A binder for this site on a beta/gamma crystallin 'Greek key' domain-containing protein from Gnathostomata faced a mixed chemical surface. The site consisted mostly of loops, in which nonpolar leucine and proline side chains lay among glutamates, arginines, asparagines and exposed backbone groups. Covering the nonpolar atoms therefore meant accommodating their polar and charged neighbours too. All structures and binding outcomes described here were computed, not measured.

Target sequence: MDRIGKIVFYEDKNFQGHHFECCSDCPELSSHFSHCNSIRVENGNWVLYERPNYLGTQYILTSGEYPDYQRWMGYNDSIRSCRIIRNTSGKFRIRLYDRPDFAGQMMEFSEDNPNLPEHWRHPEVHSCNVMDGSWVFYELPNYRGHQHLLERGEYRHFNDWRSNVGSIRRVQNL

Starting minibinder sequence: MSEEIVFRNKSEQDYNYYKKFLKRKDPDFKEEEYDKAEVAILAYELVGYEFVDIDKKGDLYFKRKQ

Predicted structure:
């Protein structure tokens, strides 16, 4: 298990312009670049944040090349903090509940699900238990809309906007 | 440069989900003005896709906005 990765942020599209290489969690990227329009993820899986200190809109990137911010489904060129995602191999298990505190109806998943609404009639996720692996929640089916990383742990109450989950996907190496 | 993306068959559950999503993004959204295909189109357009076509099976085709 390695907490060291490699991600390269470029100011201009297609890996041009000023760039900054980051190898570990960084709570403040503003001193290294003013905007980010392309990225190479050379090692690890990363969660990027719009604001410093792991705040704002989240984007989950796996190994590969992202020649513009639309490739990570970004809304603008603002990336101000980043973290390496843990638990990206081995077993994956998550339980979703339609009430807080693991109450109500429960669904368990061990694989990606591109359309949660087909499994629940008006699915609202109000608590969840991430038992194995790391998972991404998407607002819309087919892995679209705002992204939210959930790492292993218990989540007994969700904020209102996270209760609408259209799809879920594992964070896997390649 | 953009790849086409296919979103398959829309159920009543999908329709309700897309309406709810759109209403949260715009509380003045008038859901009665839009059918199943239209609400899906609007939802994906909000997140950066451009609607291209709908085929005979009802599958929706999109590409990423330039």
């Amino acid at each position: 298990m390695d907490r060291i990765g490699k991600i390269v942020f470029y100011e201009d599209k297609n890996f041009q312009g000023h760039h900054f290489e980051c190898c570990s969690d960084c709570p403040e990227l503003s001193s290294h670049f003013s905007h980010c329009n392309s990225i190479r993820v050379e090692n690890g899986n990363w969660v990027l944040y719009e604001r410093p200190n792991y705040l704002g809109t989240q984007y989950i990137l796996t190994s590969g090349e992202y020649p513009d911010y639309q490739r990570w489904m970004g809304y603008n060129d603002s990336i101000r903090s980043c973290r390496i995602i843990r638990n990206t191999s081995g077993k994956f298990r998550i339980r979703l509940y339609d009430r807080p505190d693991f109450a109500g109806q429960m669904m368990e998943f061990s694989e990606d699900n591109p359309n949660l609404p087909e499994h629940w009639r008006h699915p609202e996720v109000h608590s969840c238990n991430v038992m194995d692996g790391s998972w991404v929640f998407y607002e819309l089916p087919n892995y679209r809309g705002h992204q939210h990383l959930l790492e292993r742990g218990e989540y007994r109450h969700f904020n209102d906007w996270r209760s609408n989950v259209g799809s879920i996907r594992r964070v896997q190496n390649l | 440069m953009s790849e086409e993306i296919v979103f398959r068959n829309k159920s009543e559950q999908d329709y309700n989900y897309y309406k709810k999503f759109l209403k949260r993004k715009d509380p003045d959204f008038k859901e009665e003005e839009y059918d199943k295909a239209e609400v899906a189109i609007l939802a994906y357009e909000l997140v950066g896709y451009e609607f291209v076509d709908i085929d005979k099976k009802g599958d929706l085709y999109f590409k990423r906005k330039q």

In the 66-residue starting design, helix 1 presented D14, Y17, Y18, K20, F21, R24 and K25 to the target. Helix 2 placed A43, Y44 and V47 against target L140, and the binder's strands contributed I5, F7, Y49 and R64. Each candidate carried one mutation and was compared with the baseline, meaning the best design up to that point.

## Candidate 1: Y17W

Y17W, in binder helix 1, greatly reduced predicted binding. The tyrosine had nestled among target P117, P123, P141 and N164 to G166, hydrogen bonding to the backbone of E139, N164, V165 and G166. The tryptophan variant could not be placed reliably, probably because its larger ring system lacked the hydroxyl and fitted this pocket poorly.

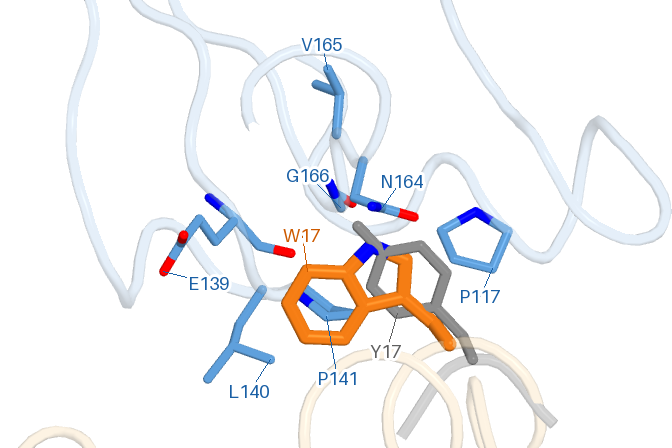
Y17W laid onto the baseline pose near target P117, E139, L140, P141 and N164 to G166, with the old side chain gray, the new one orange and target residues blue. Dashes in these pictures mark polar contacts in a single prediction; the text counts only contacts that most of the models share.

## Candidate 2: F7D

With F7D in strand 1, the design was a much poorer predicted binder. The phenylalanine had rested against target N142, whereas the aspartate variant had no dependable binding mode. A charge may have been costly to shield from water where a nonpolar ring had sat.

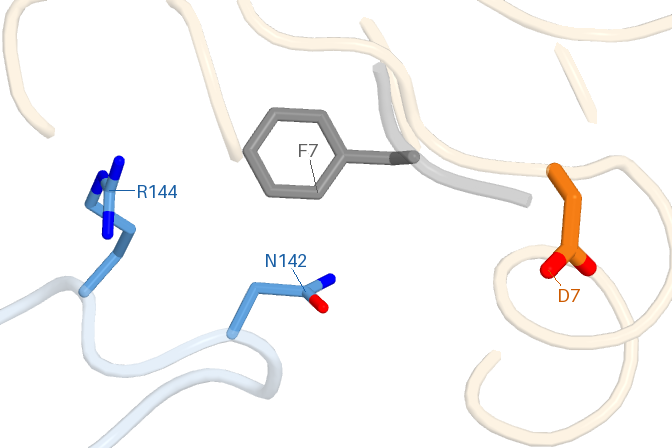
F7D superimposed on the baseline pose, beside target N142 and R144.

## Candidate 3: K65T

The binder loop mutation K65T was predicted to diminish binding sharply. The lysine had only grazed target Q70, yet its replacement left the arrangement of the complex uncertain. So slight a contact did not explain the loss.

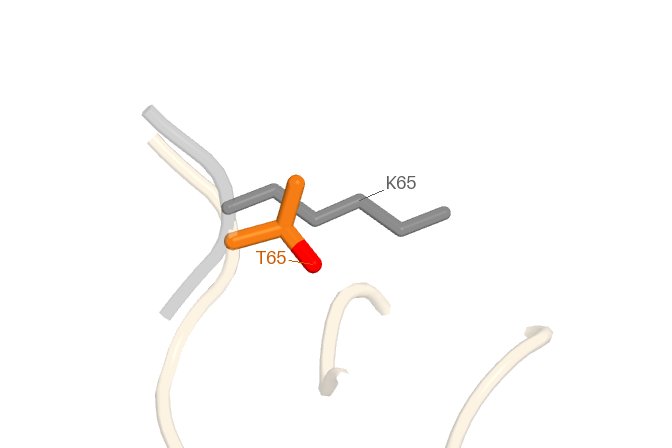
K65T, with no target residue close enough to be drawn.

## Candidate 4: K65V

K65V, at the same position, reduced predicted binding. Again no reliable pose emerged, and the marginal contact with target Q70 offered little explanation. The baseline kept its lysine.

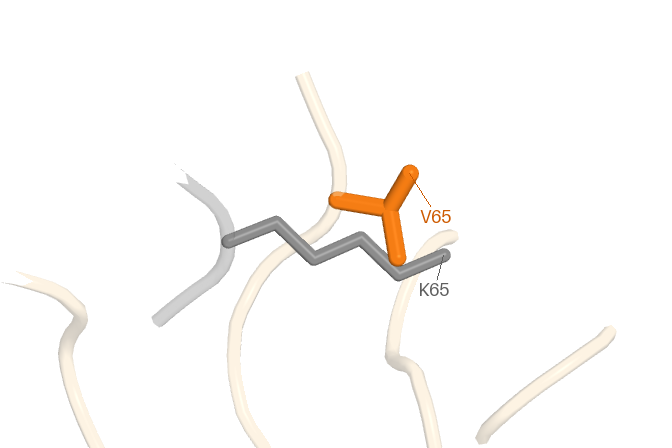
K65V, with no target residue within drawing range.

## Candidate 5: Y17E

Predicted binding was severely reduced by Y17E in helix 1, and the binder had no well-defined position on the target. Glutamate could supply neither the ring that had lain against the target's prolines nor a hydroxyl to donate a hydrogen bond. Together with Y17W, this suggested that the pocket selected for both the shape and the polar tip of tyrosine.

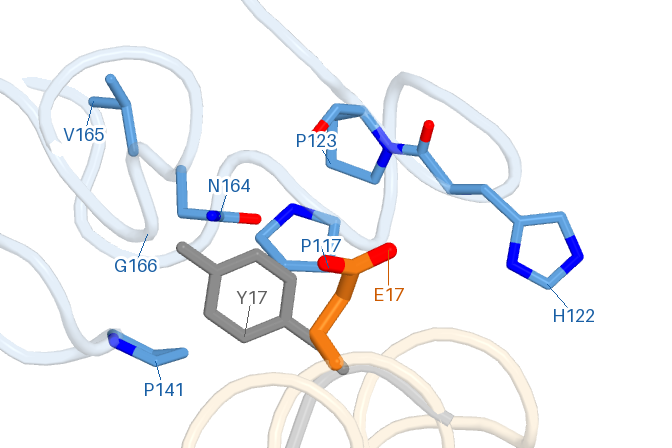
Y17E overlaid on the baseline pose, among target P117, H122, P123, P141 and N164 to G166.

## Candidate 6: K20R

K20R in helix 1 left predicted binding essentially unchanged. The lysine had formed a salt bridge with target E124 and a hydrogen bond to N164, while arginine only brushed these residues, H122 and P123. Binder R24 gained a salt bridge to E124, which may have compensated. The starting design remained the baseline.

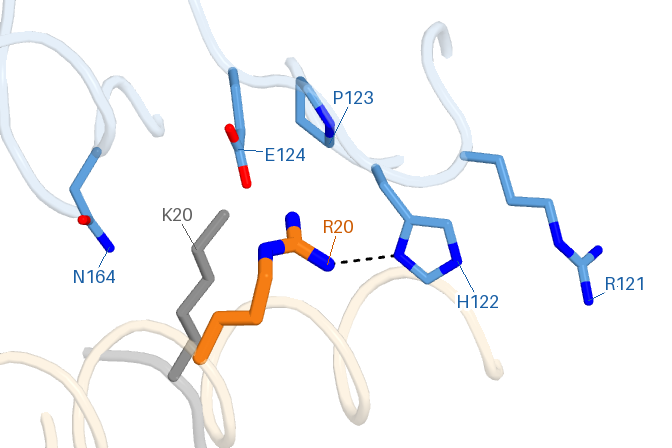
K20R beside target R121, H122, P123, E124 and N164.

## Candidate 7: D14E

D14E, in helix 1, improved predicted binding. Both acids hydrogen bonded to target N115, but only aspartate lay close to the negative charge of target E118. The extra methylene of glutamate plausibly eased that repulsion while preserving the bond. This candidate became the baseline.

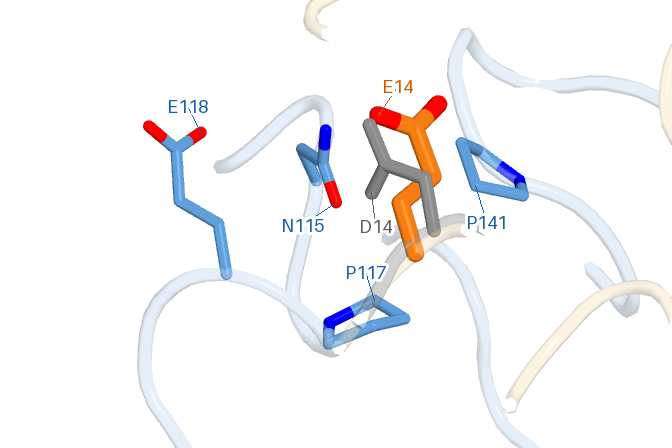
D14E with target N115, P117, E118 and P141.

## Candidate 8: E14V

E14V made the new baseline a far poorer predicted binder. Valine had no side-chain group able to maintain the hydrogen bond to target N115, and no convincing complex was obtained. Its branched, nonpolar side chain may have suited neither the polar surroundings nor the helix.

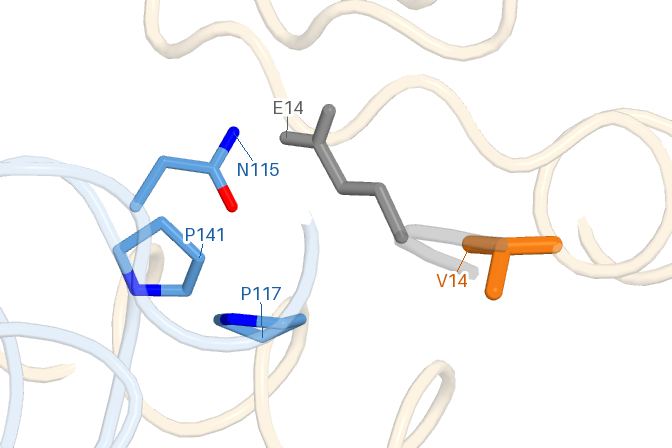
E14V laid onto the baseline pose, near target N115, P117 and P141.

## Candidate 9: F21Y

The helix 1 mutation F21Y was predicted to diminish binding. Tyrosine retained the packing against target E139 and L140 and added a hydrogen bond to E139, so the contacts alone did not account for the result. One possibility was that the new bond failed to repay the cost of removing water from the hydroxyl and the carboxylate.

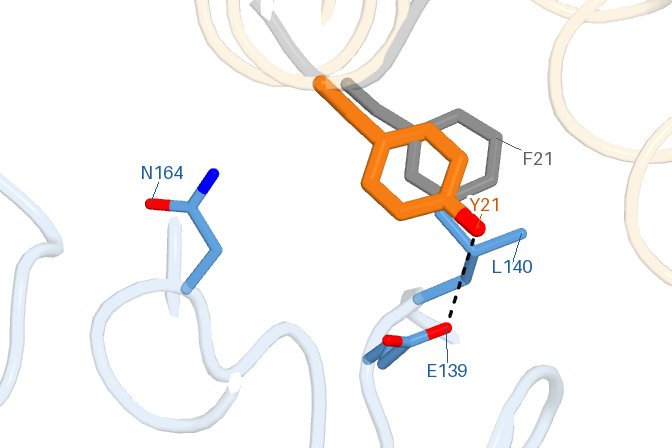
F21Y next to target E139, L140 and N164.

## Candidate 10: K25S

K25S in helix 1 strongly reduced predicted binding. The lysine had formed a salt bridge with target E139, and without it the binder's placement became unreliable. Serine, being short and neutral, presumably could not substitute for that charge pair.

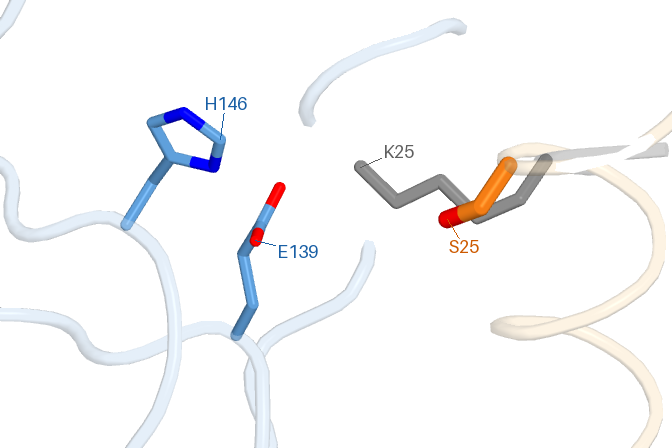
K25S with target E139 and H146.

## Candidate 11: E14Y

A much poorer predicted binder resulted from E14Y. The glutamate that had hydrogen bonded to target N115 was gone, and the variant adopted no trustworthy pose. Tyrosine can also form hydrogen bonds, but its bulky ring probably held the hydroxyl in an unsuitable place.

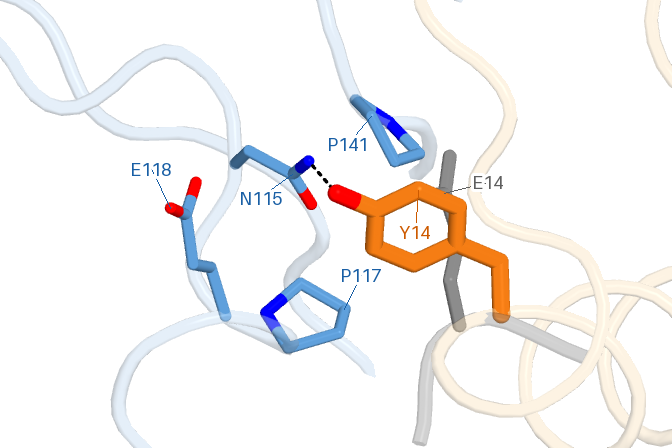
E14Y among target N115, P117, E118 and P141.

## Candidate 12: V47E

In binder helix 2, V47E was predicted to diminish binding greatly. Valine had sat against target L140 and G145, whereas the glutamate variant could not be positioned with confidence. A carboxylate was likely a poor match for this nonpolar contact.

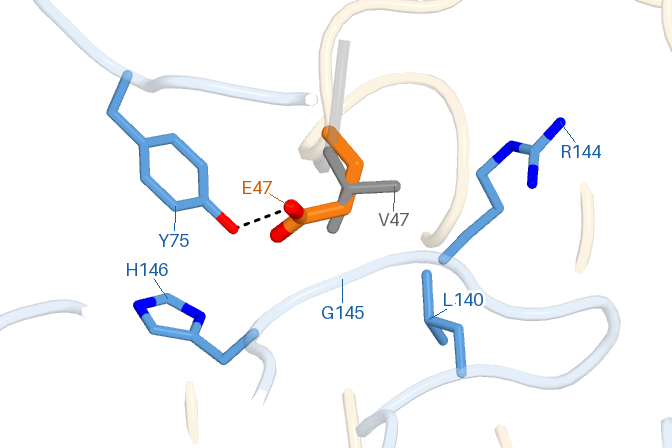
V47E near target Y75, L140, R144, G145 and H146.

## Candidate 13: V47L

Predicted binding was sharply reduced by V47L. Leucine preserved the nonpolar character of the residue facing target L140 and G145, yet gave no dependable complex. Since both replacements were longer than valine, limited room at this position was a reasonable inference.

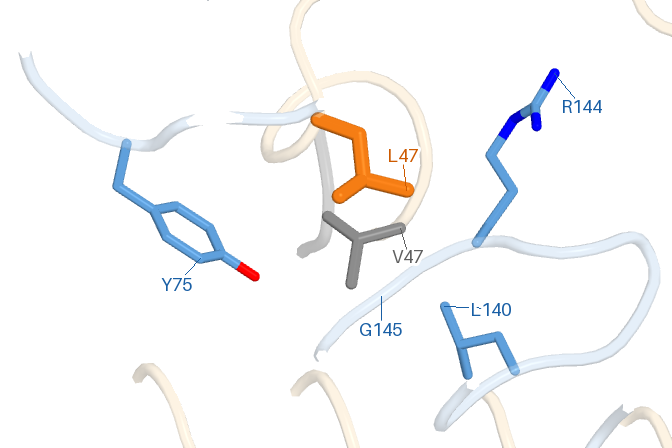
V47L near target Y75, L140, R144 and G145.

## Candidate 14: E14S

E14S was predicted to boost binding. The hydrogen bond to target N115 gave way to one with target E118, and binder S11 also bonded to E118, although binder Y17 lost its packing against target P123. Removing the negative charge apparently let a small hydroxyl side chain use E118 as a partner. S14 was carried forward.

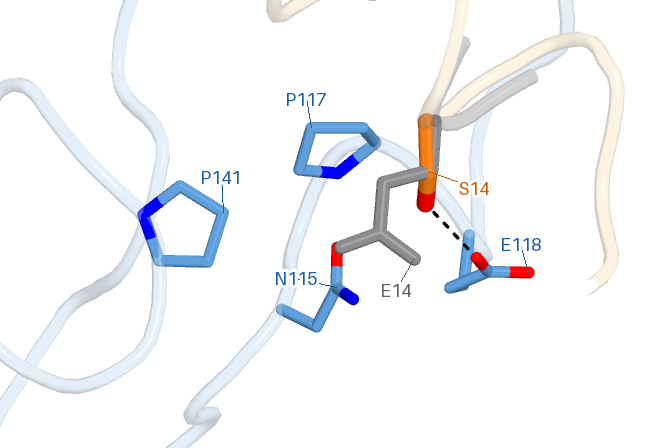
E14S with target N115, P117, E118 and P141.

## Candidate 15: K25S with S14

On the baseline containing S14, K25S reduced predicted binding. Serine made no persistent target contact in place of the salt bridge to target E139. A new hydrogen bond from binder R64 to the backbone of target Q70 evidently did not make up the difference. Lysine was thus preferred in both backgrounds and was retained.

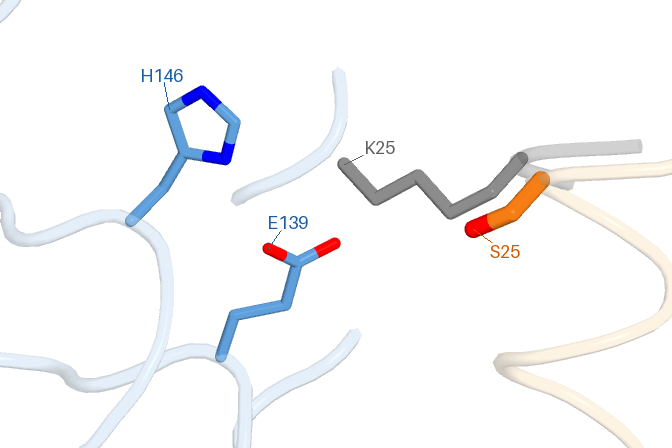
K25S shown beside target E139 and H146.

## Candidate 16: F7V

F7V in strand 1 gave a better predicted binder and was added to the baseline. By this stage the phenylalanine made only glancing contact with target N115 and N142. Valine just skimmed N142, and binder V47 lost its contact with target G145, so the interface showed no clear reason for the gain. Valine's preference for β-strands, which aspartate lacks, may have helped.

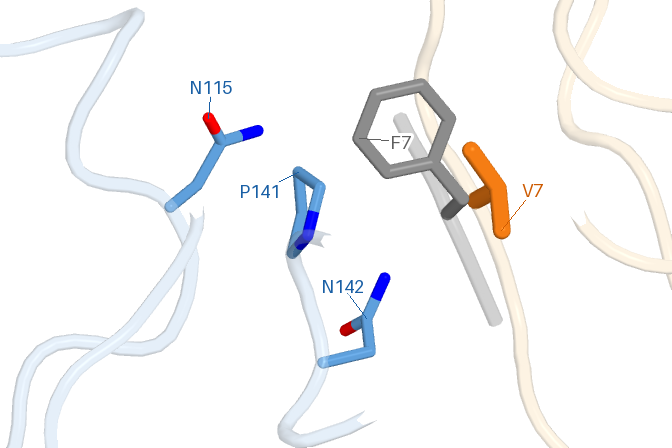
F7V with target N115, P141 and N142.

## Candidate 17: A43Y

A43Y in helix 2 reduced predicted binding by a wide margin. The alanine methyl group had lain against target L140, and the tyrosine variant had no credible bound arrangement. A large ring probably could not fit where the helix approached the target so closely.

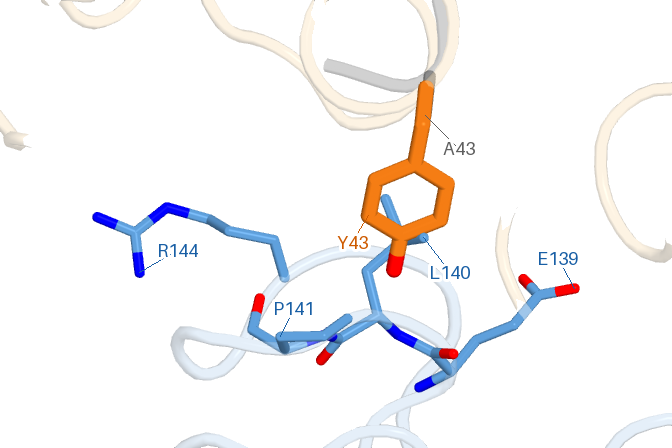
A43Y superimposed on the baseline pose, with target E139, L140, P141 and R144.

## Candidate 18: Y49R

The strand 2 mutation Y49R produced a poorer predicted binder. Tyrosine had both packed against target R144 and hydrogen bonded to it, whereas arginine brought a second positive charge close by. The lost contacts and added repulsion likely outweighed the packing that binder I5 gained on R144.

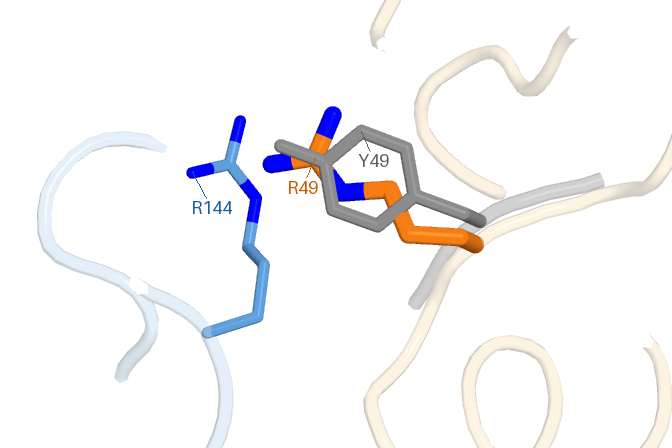
Y49R beside target R144.

## The final design and the site's preferences

The best design was candidate 16, which differed from the start by F7V and D14S, the latter reached by way of glutamate. It was a far better predicted binder than the starting design, and its interface was modelled with confidence.

Final sequence: MSEEIVVRNKSEQSYNYYKKFLKRKDPDFKEEEYDKAEVAILAYELVGYEFVDIDKKGDLYFKRKQ

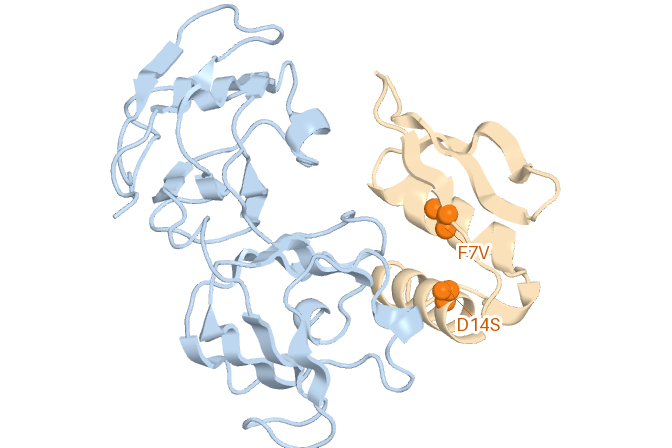
The whole final complex, with the target pale blue, the binder pale orange and the side chains changed by F7V and D14S as orange spheres.

The predictions favored an interface built around binder Y17, which packed against target P117 and P141 and hydrogen bonded to the surrounding loop backbone. Neither tryptophan nor glutamate could replace it. Binder Y18, F21, A43, Y44 and V47 enclosed target L140, where close fit appeared to matter as much as nonpolar character: phenylalanine was preferred at 21, alanine at 43 and valine at 47. Y18 and Y44 were not varied, so their roles rested on modelled contacts alone.

Around this core, the predictions favored a small neutral hydrogen-bond donor at binder position 14 for target E118, lysine at 25 for target E139, and tyrosine at 49 for target R144. Either lysine or arginine served at 20. Valine at 7 and lysine at 65 were also preferred, despite scant contact with the target. The changes to avoid, as modelled, were like charges next to target E118 or R144, larger side chains around L140, acids at binder positions 7, 17 or 47, and nonpolar or aromatic residues at 14.